The target is a heavy metal transport/detoxification protein from Chlorobium.

Target sequence: MQKEFVVTGMRCSSCENLVKEALEELYGVEEVRVSHSEGVVAVSYEPSMVSSAAMIAVIEEQGFKVVS

Starting nanobody binder, numbered sequentially along its chain: QVQLQESGGGLVQPGGSLRLSCAASGLTFYILAMGWFRQAPGKEREFVAMIMWKRGRTDYADSVKGRFTISRDNGKNTVYLQMDSLKPEDTAVYYCAAKSNYYLFSTSESKFDSWGQGTQVTVSS

The predicted pose of the binder on its target:
């Protein structure tokens, strides 16, 4: 399943790596793509193993804000 | 509920080595990270090392980097702390801890929600 989050507060490529690495530690997350310039986090995941709410919590714990 | 059982503590001379083990039981499916803290007499408990359960990312306190190695065996729900080049300042009670919350990379004591009973490590000549 695919989900795209609109995320504010990412300023550089190191922010991209931080978000990507954090999401990849969740069971059920398969692939993560992050663009700080577009403010987008795209996730391929297994919905029976991980929720959108969990992925939002992980992104926001890194210090960024999920708008949508 | 997660129960943590530590083992491997003891008395060792400076420069020596010890290996600590911590086996987890109970609701272990939800574990996202495990780690070690230590508390010397009269001091606050301090972070030592953490390992992320899925991908094995590690984090270490500066005071132990290069000397201690954390590892895991997911099949046994067990984390290990290999302690080499031990110094008298490493003397402490070592606690195993586990995290089931989404504060994934935080090394703060308050973000670990399961704890072992502690095992004493004494480094003395």
């Amino acid at each position: 399943m695919q989900k795209e989050f609109v995320v504010t507060g990412m300023r550089c490529s190191s922010c991209e790596n931080l978000v990507k690495e954090a999401l990849e530690e969740l069971y059920g997350v398969e692939e993560v793509r992050v663009s700080h310039s577009e403010g987008v986090v795209a996730v391929s995941y297994e919905p029976s193993m991980v929720s959108s709410a969990a992925m939002i919590a992980v992104i926001e714990e890194q210090g960024f804000k999920v708008v949508s | 509920q997660v129960q943590l059982q530590e083992s491997g503590g003891g008395l060792v001379q400076p420069g020596g080595s010890l290996r600590l083990s911590c086996a987890a039981s109970g609701l272990t499916f939800y574990i996202l990270a495990m780690g070690w803290f230590r508390q010397a007499p009269g001091k606050e408990r301090e972070f030592v090392a953490m390992i992320m359960w899925k991908r094995g990312r590690t984090d270490y306190a500066d005071s132990v980097k290069g000397r201690f190695t954390i590892s895991r065996d997911n099949g046994k729900n067990t984390v290990y702390l290999q302690m080499d080049s031990l110094k008298p300042e490493d003397t402490a009670v070592y606690y195993c801890a586990a995290k089931s919350n989404y504060y994934l990379f935080s090394t703060s004591e308050s973000k670990f929600d399961s704890w072992g009973q502690g095992t004493q490590v004494t480094v003395s000549s």

All structures and binding outcomes here are computed predictions, and none has been measured.

## Step 1

Q: What's the binding verdict on Phe29Leu + Tyr103Leu?

A: Unfavorable: much weaker predicted binding, so the starting design remains the template. In CDR1, Phe29 only grazes target Tyr27, while Tyr103 in CDR3 rests against target Glu61. The variant has no reliable pose to explain the loss.

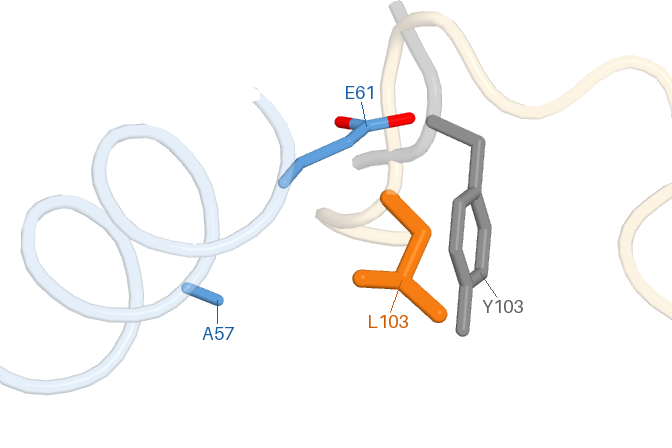
Tyr103Leu near target Ala57 and Glu61, with the old side chain gray, the new orange and target residues blue. Here and below, any dashes link polar atoms that lie close in one sampled model; the text counts only contacts that most of the models share.

## Step 2

Q: Is it true that Met52Phe + Tyr103Phe + Asp113Ser would leave binding unaffected?

A: No, predicted binding drops sharply, and the template stays. Met52 in CDR2 lies against target Glu25, where a rigid ring may fit poorly. With no dependable pose and three changes, that is conjecture.

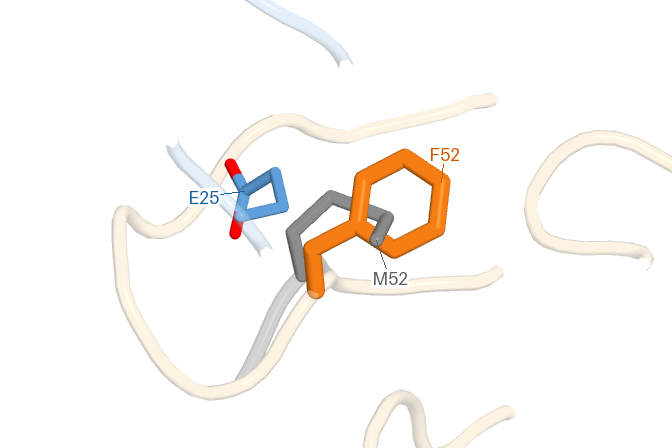
Met52Phe beside target Glu25.

## Step 3

Q: Give a verdict on Met52Thr + Asn101Ser + Tyr103Leu + Phe105Arg: tighter, looser, or same binding?

A: Tighter, as modelled, and this becomes the template. Thr52 adds a hydrogen bond to target Glu25, and Ser101 makes one to target Glu61, which Asn101 did not steadily reach. Leu103 contacts target Gln62 as well as Glu61. Arg105 trades most of phenylalanine's packing for a salt bridge to target Glu21. Giving these acidic side chains polar partners probably helps, though no change is isolated.

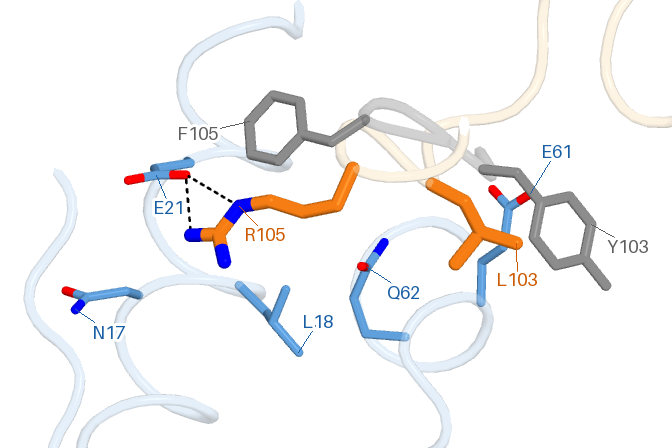
Phe105Arg + Tyr103Leu near target Leu18, Glu21, Glu61 and Gln62, with the old binder laid onto the new pose.

## Step 4

Q: Does Leu32Pro + Arg55Lys leave the binder's affinity intact?

A: Predicted affinity actually increases, and both changes join the template. Pro32 in CDR1 only brushes target Glu25, which leucine lay against. Lys55 in CDR2 keeps arginine's packing and backbone hydrogen bond but loses the salt bridge to target Glu24. Binder Lys54 gains a backbone hydrogen bond to target Glu25, yet the contacts overall do not explain the gain.

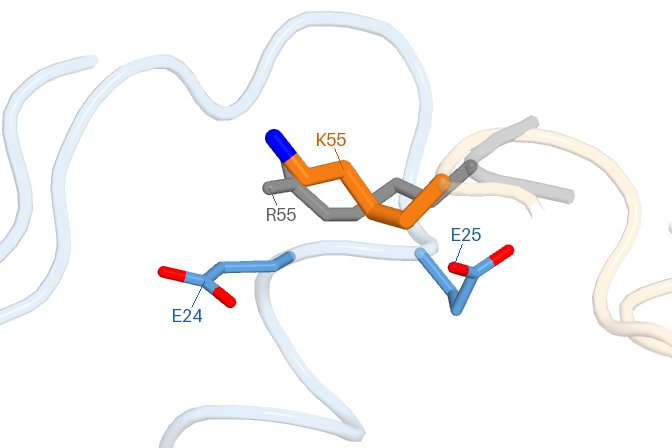
Arg55Lys beside target Glu24 and Glu25.

## Step 5

Q: How does Pro32Phe + Lys55Gly + Leu103Tyr + Arg105His look for binding?

A: Poor; predicted binding deteriorates badly, with no trustworthy pose, and the template stays. Glycine removes the side chain lying against target Glu24 and Glu25. Histidine, shorter and usually neutral, is unlikely to replace arginine's salt bridge to target Glu21.

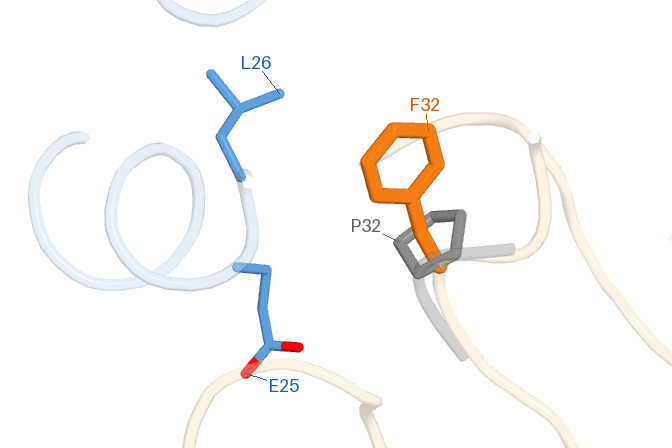
Pro32Phe near target Glu25 and Leu26, with the variant laid onto the template's pose.

## Step 6

Q: What's the binding verdict on Ser101Val + Tyr102Phe + Leu103Ile?

A: Unfavorable: far weaker modelled binding, so these CDR3 changes are dropped. Phe102 keeps tyrosine's contacts, including packing against target Ala22, Glu25, Leu26 and Val58. However, Val101 lacks the hydroxyl that bonded to target Glu61, and Ile103, branched nearer its backbone, hardly reaches target Glu61 and Gln62. These two are the likelier causes.

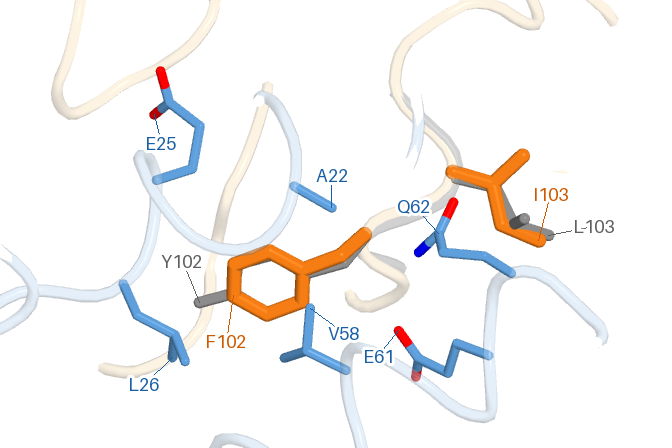
Tyr102Phe + Leu103Ile among target Ala22, Glu25, Leu26, Val58, Glu61 and Gln62.

## Step 7

Q: Is it true that Phe29Leu + Lys55Arg would leave binding unaffected?

A: Yes, predicted binding is essentially unaffected, and the template stays. Neither residue at 29 holds a steady contact. Arginine, long and positive like lysine, makes the same contacts with target Glu24 and Glu25.

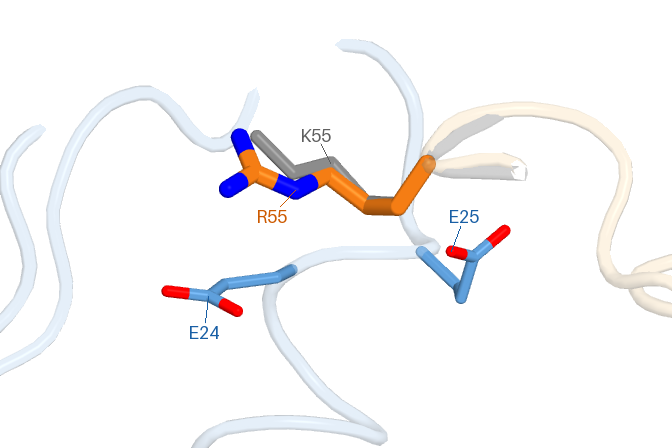
Lys55Arg beside target Glu24 and Glu25.

## Step 8

Q: Give a verdict on Lys55Arg + Ser100Gln + Phe112Tyr: tighter, looser, or same binding?

A: Tighter in the prediction, and all three enter the template. Arg55 again matches lysine's contacts, and positions 100 and 112 have no steady contact before or after. Binder Leu104 regains packing against target Glu21, so an indirect effect on CDR3's shape is possible.

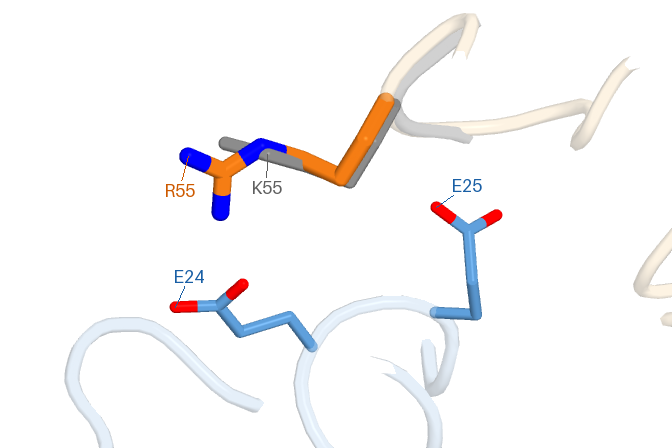
Lys55Arg next to target Glu24 and Glu25.

## Step 9

Q: Does Arg57Leu + Ser101Gly + Tyr102Met + Arg105Pro leave the binder's affinity intact?

A: No, computed affinity drops steeply, with no reliable pose, and the template stays. Leucine and proline cannot form the arginines' salt bridges to target Glu21 and Glu24. The hydroxyl at 101 and ring at 102 also disappear, leaving several plausible causes.

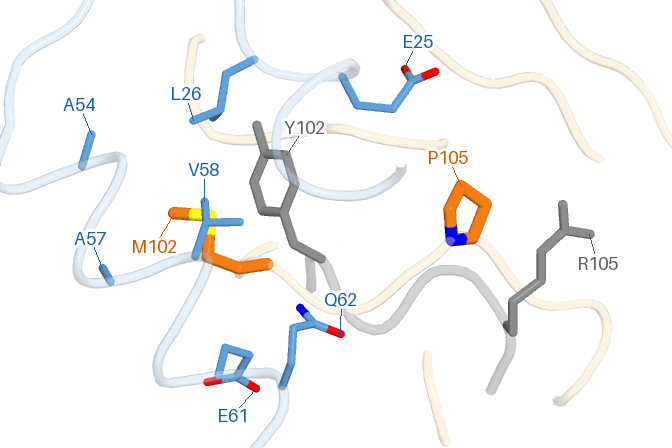
Tyr102Met + Arg105Pro, with target Glu25, Leu26, Val58, Glu61 and Gln62.

## Step 10

Q: How does Thr52Met + Gln100Ser + Leu103Tyr look for binding?

A: Poor; predicted binding deteriorates greatly, and these reversions are discarded. Met52 still touches target Glu25 but loses threonine's hydrogen bond. Tyr103 keeps target Gln62 but loses Glu61, and binder Leu104 lets go of target Glu21, although position 100 itself still makes no steady contact. The smaller residues at 52 and 103 seem better suited.

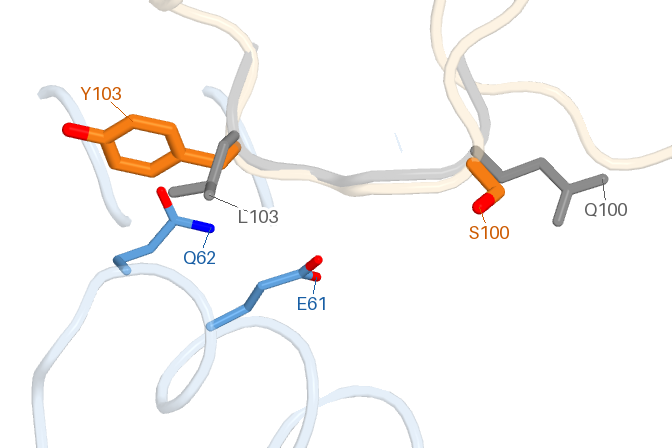
Leu103Tyr + Gln100Ser, with target Glu61 and Gln62.

## Step 11

Q: What's the binding verdict on Arg105Tyr + Asp113Ser?

A: Favorable: stronger predicted binding, and both join the template. Tyr105 hydrogen-bonds to target Glu21, replacing arginine's salt bridge and giving up its packing on target Leu18. A neutral donor apparently suffices here. Position 113 makes no steady contact, but removing its negative charge may also help against an acidic surface.

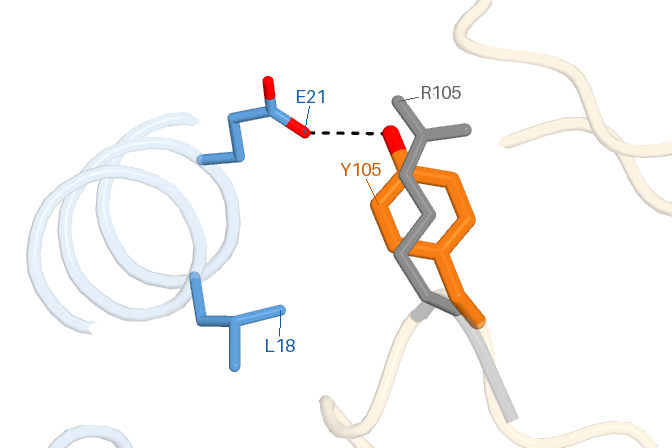
Arg105Tyr near target Leu18 and Glu21.

## Step 12

Q: Is it true that Trp53Arg + Lys54Gln + Ser101Asn + Leu104Tyr would leave binding unaffected?

A: No, modelled binding falls heavily, and the template stays. Lys54 hydrogen-bonds to the backbone of target Glu24, Leu26 and Val29, where a helix gives way to a loop. Shorter, neutral glutamine loses all three bonds. Asn101 loses serine's bond to target Glu61, and Tyr104 shifts from target Glu21, Ala22 and Glu25 to Leu18. New backbone hydrogen bonds, including Arg53's to target Glu25, apparently cannot compensate.

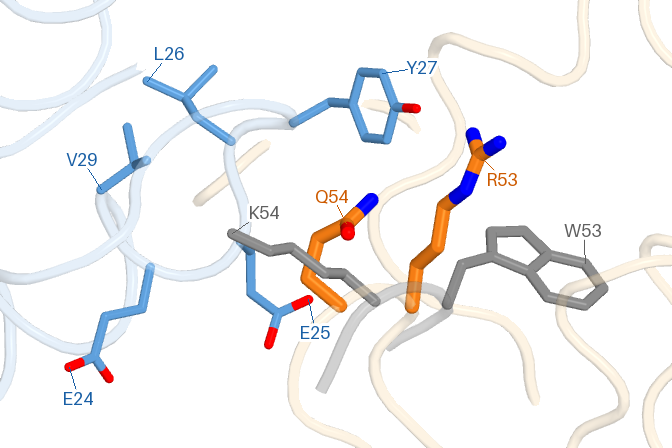
Lys54Gln + Trp53Arg near target Glu24, Glu25, Leu26, Tyr27 and Val29.

## Step 13

Q: Give a verdict on Lys54Thr + Arg57Phe + Tyr102Glu + Tyr105Phe: tighter, looser, or same binding?

A: Much looser, as predicted by a model that finds no convincing pose; the template stays. Two positive charges facing the target's glutamates vanish, as does the hydroxyl bonding to target Glu21. Glu102 would also put a negative charge against hydrophobic target Leu26 and Val58.

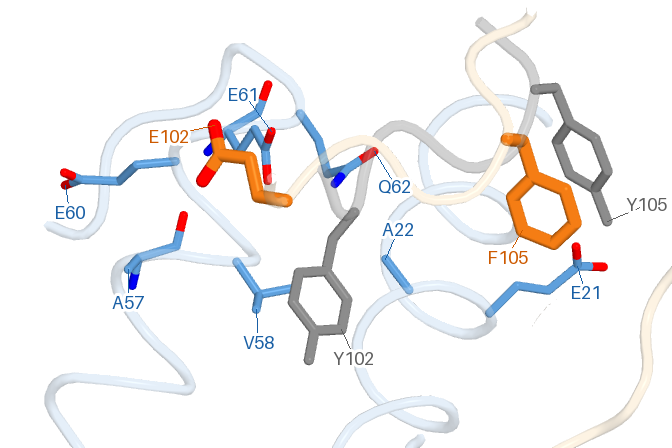
Tyr102Glu + Tyr105Phe near target Glu21, Ala22, Val58 and Glu61, with the variant laid onto the template's pose.

## Step 14

Q: Does Thr52Lys + Tyr102Thr leave the binder's affinity intact?

A: No, predicted affinity plunges, no dependable pose emerges, and the template stays. Threonine is probably too small to cover the target patch under Tyr102. Lysine's charge suits target Glu25, but its length may not suit position 52.

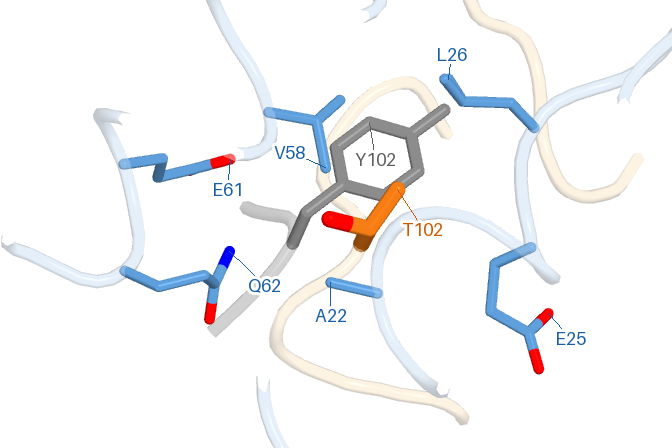
Tyr102Thr facing target Ala22, Glu25, Leu26 and Val58.

## Step 15

Q: How does Thr52Ile + Tyr105Arg look for binding?

A: Poor; computed binding deteriorates severely, so the template stays. Isoleucine branches like threonine and touches target Glu21 and Glu25, but loses the hydrogen bond. Binder Arg57 also loses its salt bridge to target Glu24. Arg105 recovers the contacts it had in earlier templates, making the missing hydroxyl at 52 the stronger suspect.

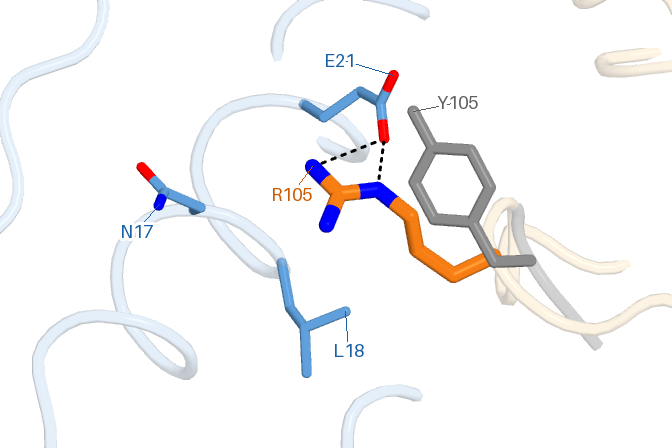
Tyr105Arg near target Asn17, Leu18 and Glu21.

## Step 16

Q: What's the binding verdict on Lys54Met + Arg55Leu + Tyr102Ser + Leu103Met?

A: Unfavorable: far weaker predicted binding without a credible pose, and the template stays. Methionine lacks the amine that lets Lys54 bond to the target's backbone. Leu55 removes another positive charge, and Ser102 loses the ring's broad packing. Any of these could contribute.

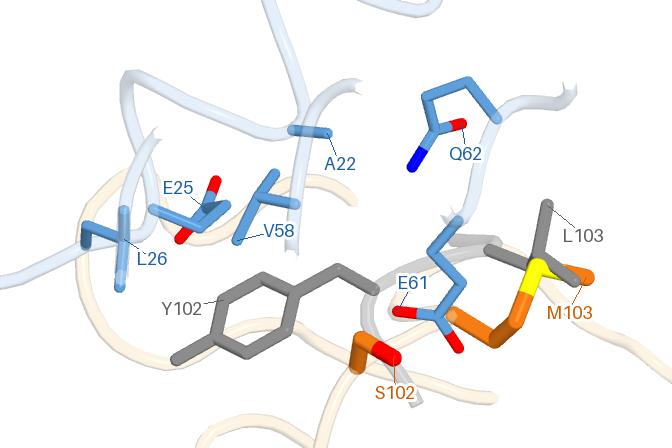
Tyr102Ser + Leu103Met near target Leu26, Val58, Glu61 and Gln62, with the variant laid onto the template's pose.

## Step 17

Q: Is it true that Arg57Lys + Tyr102Phe + Leu104Tyr + Tyr105Thr would leave binding unaffected?

A: No, predicted binding drops markedly, and the template stays. Arg57 forms salt bridges with target Glu21, Glu24 and Glu25; lysine, with its smaller charged tip, keeps only the first. Phe102 loses target Ala22 and Gln62. Tyr104 hydrogen-bonds to target Glu21 but leaves Ala22 and Glu25, while short Thr105 makes no steady contact.

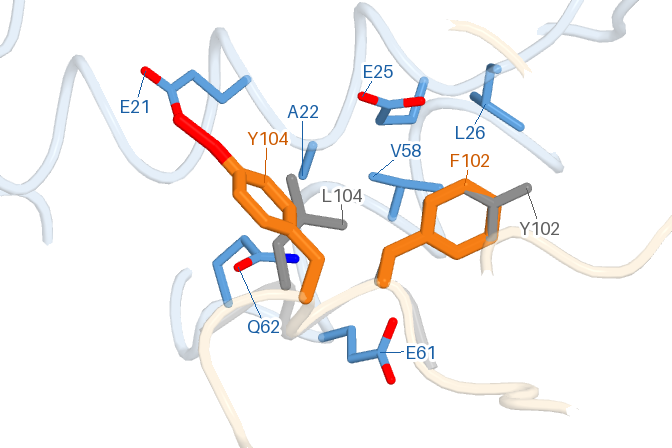
Tyr102Phe + Leu104Tyr among target Glu21, Ala22, Glu25, Leu26 and Val58.

## What the target wants

The best design comes from step 11, with a confidently modelled interface and far stronger predicted binding than the start: QVQLQESGGGLVQPGGSLRLSCAASGLTFYIPAMGWFRQAPGKEREFVAMITWKRGRTDYADSVKGRFTISRDNGKNTVYLQMDSLKPEDTAVYYCAAKQSYLLYSTSESKYSSWGQGTQVTVSS

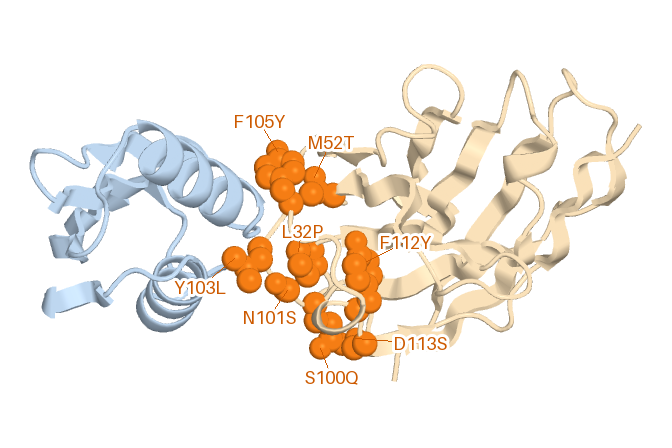
The final complex, target pale blue and binder pale orange, with side chains that differ from the start as orange spheres.

The predictions favor positive charges and hydroxyls facing the target's glutamates. In the binder's CDR2, that means small, polar Thr52 for target Glu25, Lys54 for the target backbone at Glu24, Leu26 and Val29, arginine or lysine at 55, and Arg57 spanning target Glu21, Glu24 and Glu25.

In CDR3, they favor hydroxyls at Ser101 and Tyr105, for target Glu61 and Glu21 respectively. Between them, aromatic Tyr102 covers target Ala22, Leu26 and Val58, flanked by leucines at 103 and 104.

They argue against removing CDR2's positive charges, enlarging 52 or 101, replacing the ring at 102 with something small or acidic, and putting tyrosine at 103 or 104. Because every step combines changes, each single-position preference remains an inference.